Editing a nanobody against a Bacteroidales phage tail protein

The target is a phage tail protein from Bacteroidales: MAKIICNSIEFAFLSEIRLQVLDNVILKTGYDWKKLNVKEKPVYRSEINQADAGPVAEVSVTAVTDSDPDAILKQFSSFPIVLRMKTDKATFYVGSQEYPVITEISDDKIFDNYSFKCKSSV

The starting binder is a nanobody, numbered sequentially along its chain: QVQLQESGGGSVQAGGSLKLSCAASGRTFGRPAYGWFRQAPGQDREFVATISWGGYTLYADSVKGRFTISRDNAKNTGYLQMNSLKPEDTAVYYCAAFVYERRSGYKKTTYWGQGTQVTVSS

All structures and effects described here are computed rather than measured, and may not reflect real binding.

Should G54H be avoided? Not necessarily; it is predicted to be neutral. Gly54 in CDR2 makes no lasting contact, while histidine rests against the target's Asp70. That touch seems to add little, so the starting design remains the current lead.

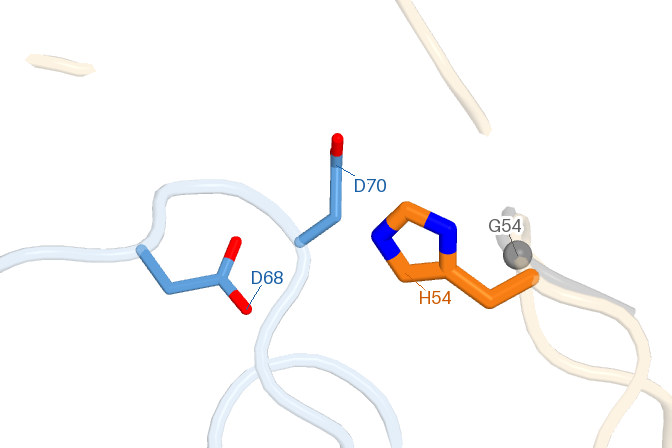
G54H near the target's Asp68 and Asp70, with the old side chain in gray, the new one in orange and target residues in blue. The close-ups each come from a single predicted structure, whose polar contacts are dashed; some don't hold up in repeat predictions, and the text doesn't count them.

Where does Y106S stand relative to the current lead? Ahead, in predicted binding. Tyr106 in CDR3 only grazes the target's Ile105, whereas serine hydrogen-bonds to the backbone of target Asp107. The binder's Tyr100 gains a bond to the Ile105 backbone, and its Lys108 switches from target Ser78 to Ser77. The smaller residue may let the loop settle against this strand. Y106S is carried forward.

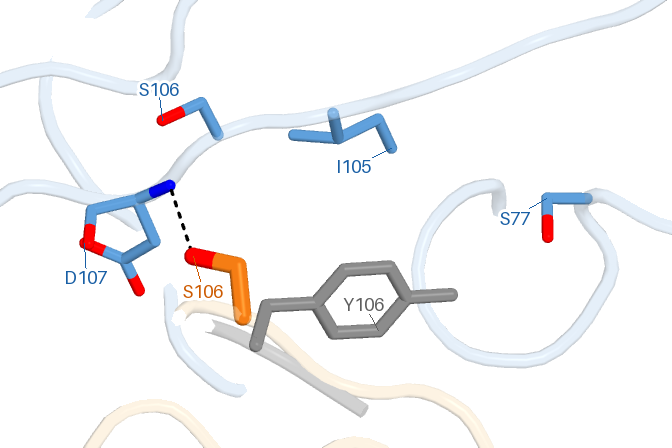
Y106S with the target's Ser77, Ile105, Ser106 and Asp107.

Is R31Y enhancing, neutral or detrimental? Detrimental to predicted affinity. Arg31 in CDR1 forms a salt bridge with the target's Asp70 and a backbone hydrogen bond to its Gln75. Tyrosine merely brushes Gln75, and the lost charge pairing probably explains the drop.

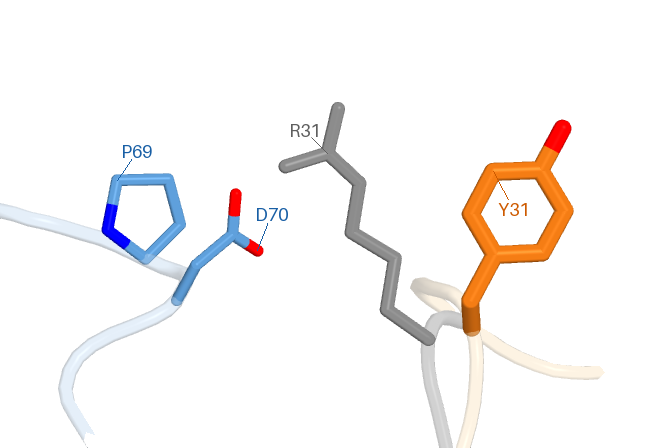
R31Y beside the target's Pro69 and Asp70.

Does R103I help or hurt? Neither, according to the prediction. Arg103 in CDR3 hardly reaches the target's Lys109, and isoleucine hardly reaches its Asp107. One marginal contact replaces another, and the edit is not kept.

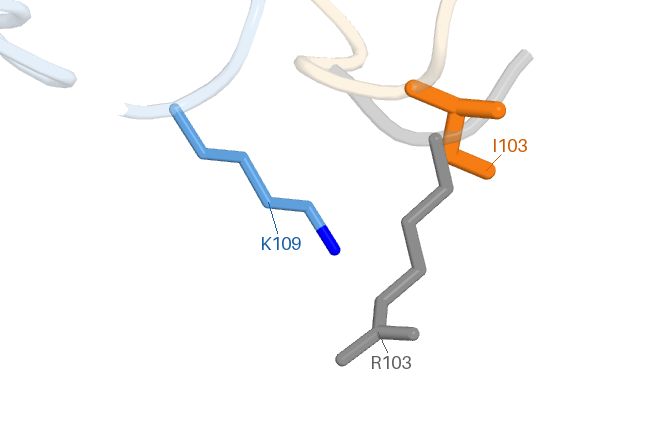
R103I near the target's Lys109.

Is Y100D one to avoid? Yes, predicted binding drops. Tyr100 in CDR3 lies against the target's Lys74 and Asp107 and bonds to its Ile105 backbone. Aspartate holds no steady contact, and the binder's Arg102 also loses its bond to target Ser67. A short acid probably cannot fill the ring's space, and may be repelled by Asp107.

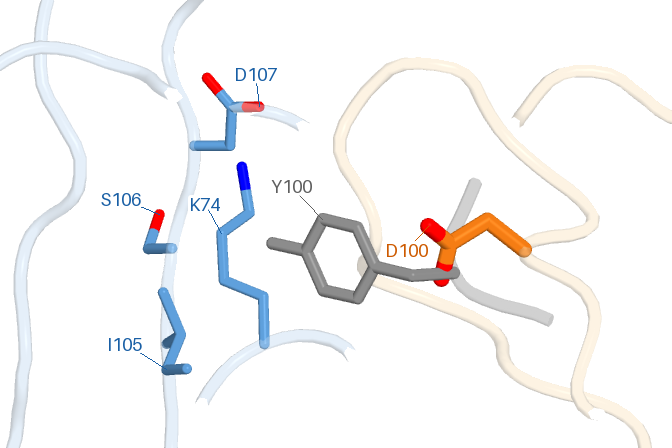
Y100D with the target's Lys74, Ile105, Ser106 and Asp107.

How does I51V/S52N/Y56G/R102N compare with the current lead? It is predicted to fall far behind, with no reliable binding pose. In the lead's CDR2, Ile51 skims the target's Phe76 and Ser52 sits against it. Tyr56 packs against target Phe13, Lys34 and Ile72 and hydrogen-bonds to Glu16 and Lys34, while Arg102 in CDR3 pairs with target Asp107. Removing that ring and that charge looks costly, but no single edit can be blamed.

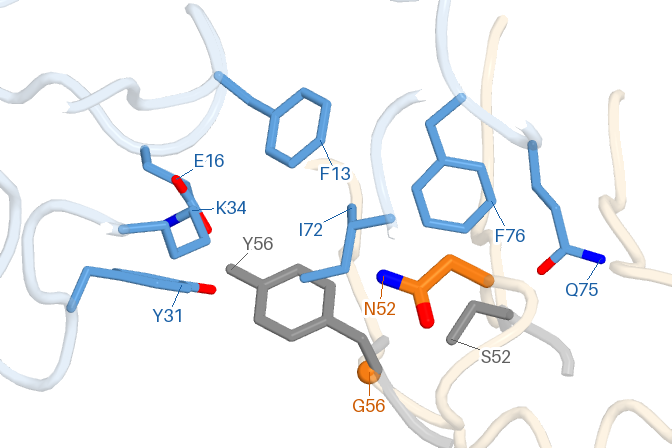
Y56G and S52N laid onto the earlier design's pose, with target residues including Phe13, Glu16, Lys34 and Phe76.

How should the effect of F98Q be classified? As strongly detrimental: the modelled mutant has no convincing pose. Phe98 in CDR3 only lightly touches the target's Gln75, Phe76 and Phe79, so its contacts do not explain such a loss. Perhaps the ring supports the loop's shape or shields this greasy patch in a way polar glutamine cannot.

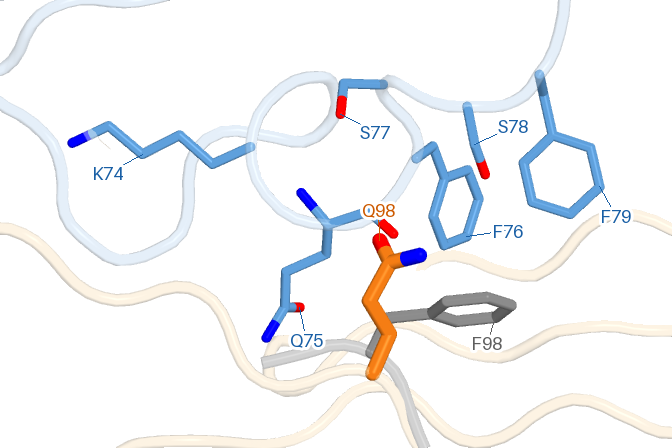
F98Q beside the target's stretch from Lys74 to Phe79.

Does R102P hurt or help? It hurts predicted binding. Arg102 hydrogen-bonds to the target's Ser67, lies against its Asp107 and Lys109, and forms a salt bridge with Asp107. Proline keeps only the packing against Asp107. Arginine's polar contacts apparently outweigh its closeness to the like-charged target Lys74, though proline may also strain the loop.

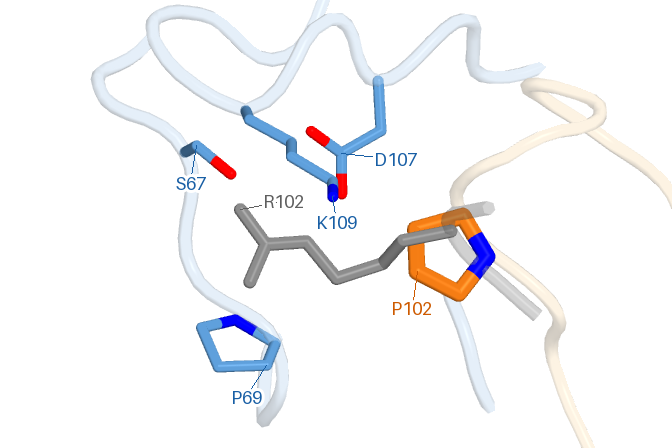
R102P with the target's Ser67, Pro69, Asp107 and Lys109.

Should I51V/Y59F/F98L/R102H be avoided? Yes, predicted binding falls sharply, and no dependable pose emerges. In the lead's CDR2, Ile51 is peripheral and Tyr59 has no steady contact. The CDR3 edits are likelier culprits, since they remove the Phe98 ring and the Arg102 side chain, both costly to replace alone. This mutant cannot separate them.

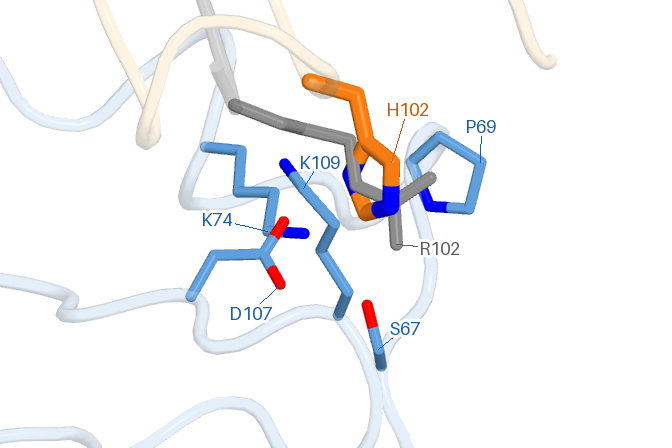
R102H with target residues including Ser67, Lys74, Asp107 and Lys109.

Where does Y56K/L58Y/Y59Q/K108I stand against the current lead? Far behind, as modelled, without a credible pose. The lead's Tyr56 and Leu58 together cover the target's Phe13, and Leu58 also meets its Glu16 and Phe76. Tyr59 has no firm contact, and Lys108 in CDR3 bonds to target Ser77. A charge at 56 and a bulkier ring at 58 may spoil the CDR2 fit, though neither is tested alone.

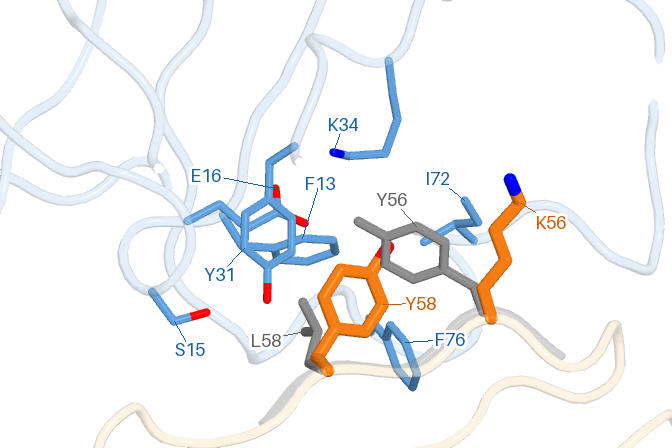
Y56K and L58Y laid onto the earlier design's pose, with target residues including Phe13, Glu16, Lys34 and Phe76.

Is S52A/Y100W/R103K/K108I enhancing, neutral or detrimental? Neutral for predicted affinity. Ala52 meets the target's Phe76 just as serine did. Trp100 packs against target Lys74 and Ile105, without tyrosine's backbone bond. Lys103 makes no steady contact, and Ile108 trades the bond to target Ser77 for packing against Gln75. Preserved packing may explain the tolerance, although gains and losses could cancel. The lead is unchanged.

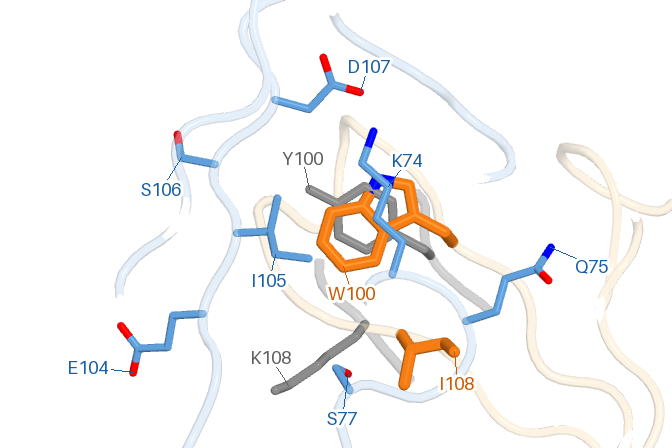
Y100W and K108I with target residues including Lys74, Gln75, Ser77 and Ile105.

Does A33G help or hurt? It is predicted to help. Ala33 in CDR1 presses against the target's Gln75 and Phe76, while glycine only grazes Gln75. The binder's Phe98 now packs against both and forms a backbone hydrogen bond to Gln75, although Lys108 loses its bond to target Ser77. Removing a methyl group seems to make room for a better contact from another loop. A33G joins Y106S in the current lead.

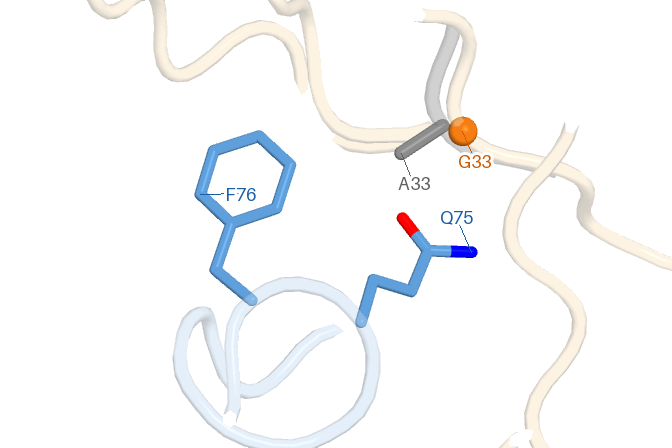
A33G beside the target's Gln75 and Phe76.

Is there reason to avoid K108T? Not really; predicted binding is about the same. Lys108 now touches the target's Gln75 and bonds to its Ser78. Threonine keeps the Gln75 contact and bonds to target Ser77 and the Lys74 backbone. Meanwhile, the binder's Leu58 loses some packing and Phe98 its backbone bond, perhaps offsetting the gains. Lysine stays.

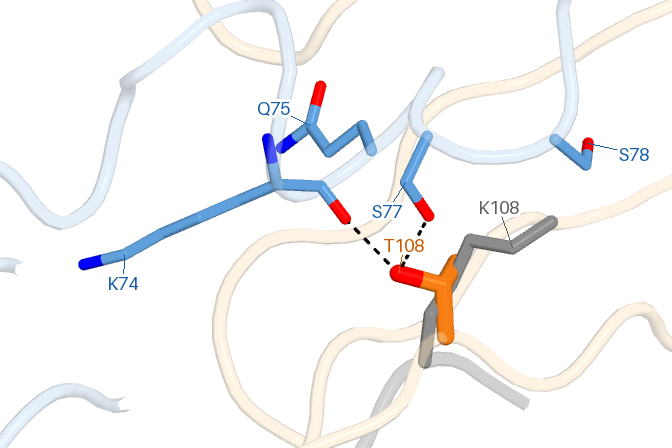
K108T with the target's Lys74, Gln75, Ser77 and Ser78.

How does R31Q/Y56N/L58A/R103G compare with the current lead? It trails far behind in the prediction, with no trustworthy pose. Arg103 has no steady contact to lose. The other edits remove the charge that pairs with target Asp70 and shrink both side chains covering target Phe13, Phe76 and their neighbors. Those losses plausibly add up, but their shares are unknown.

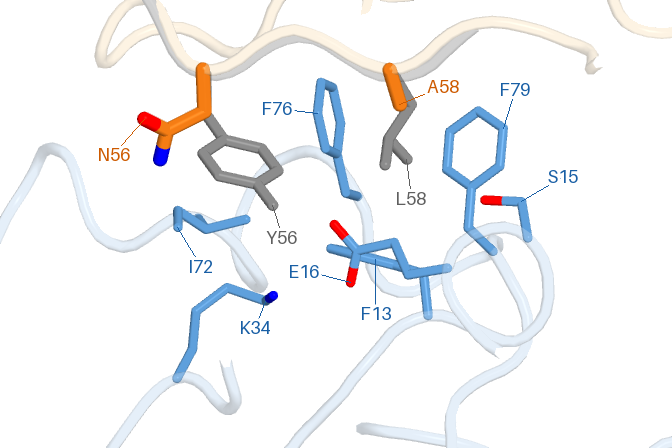
Y56N and L58A laid onto the earlier design's pose, with target residues including Phe13, Glu16, Phe76 and Phe79.

How should P32Y/G54K/Y100F/R103D be classified? As enhancing predicted affinity. Tyr32 in CDR1, like proline before it, only brushes the target's Gln75. Lys54 and Asp103, at positions with no steady contact before, form salt bridges with target Asp70 and Lys109, respectively. Phe100 gives up tyrosine's hydrogen bonds but packs against target Lys74, Ile105 and Asp107. The binder's Arg31 and Phe98 lose their backbone bonds to Gln75. The new charge pairs are a plausible source of the gain, though no edit is isolated. All four are kept.

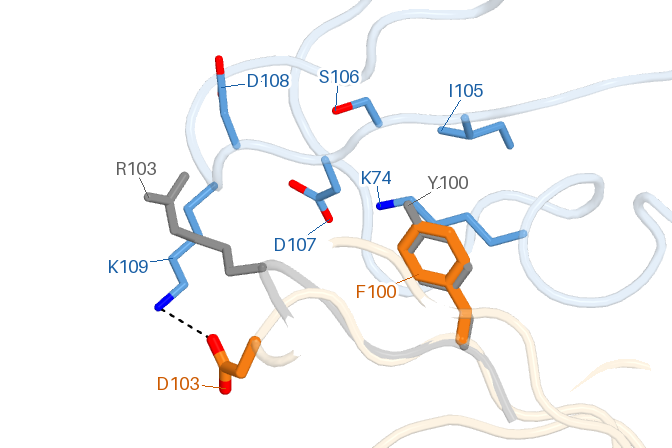
Y100F and R103D with target residues including Lys74, Ile105, Asp107 and Lys109.

The best design overall is P32Y/A33G/G54K/Y100F/R103D/Y106S, which has a confidently modelled interface and is predicted to bind far better than the start: QVQLQESGGGSVQAGGSLKLSCAASGRTFGRYGYGWFRQAPGQDREFVATISWKGYTLYADSVKGRFTISRDNAKNTGYLQMNSLKPEDTAVYYCAAFVFERDSGSKKTTYWGQGTQVTVSS

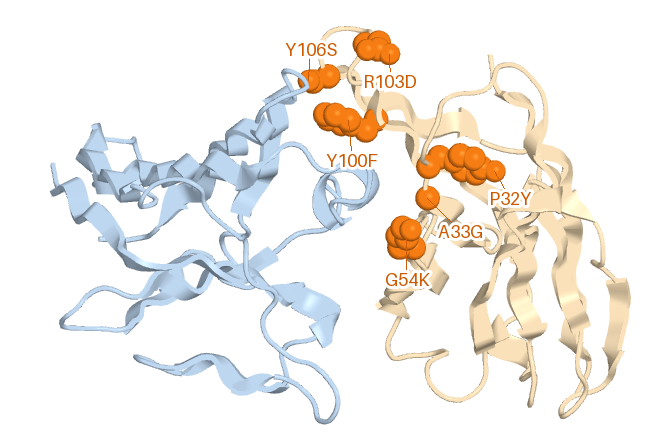
The final complex, with the target in pale blue, the binder in pale orange and side chains that differ from the start as orange spheres.

The predictions favor a binder that covers the target's hydrophobic patch of Phe13, Ile72, Phe76 and Phe79. The binder's Phe47, Thr50, Ser52, Tyr56, Leu58 and Phe98 share that job. Phe98 has the clearest support, while Tyr56 and Leu58 are changed only in combinations. An aromatic ring suits position 100, and small residues suit 33 and 106.

Around that patch, the predictions favor complementary charges: binder Arg31 and Lys54 for target Asp70, Arg102 for target Asp107, Asp103 for target Lys109, and the untested framework Asp61 for target Lys28. Position 108 appears more forgiving. They argue against glutamine at 98, an acid at 100, replacing the arginines at 31 or 102, and combinations that strip away Tyr56.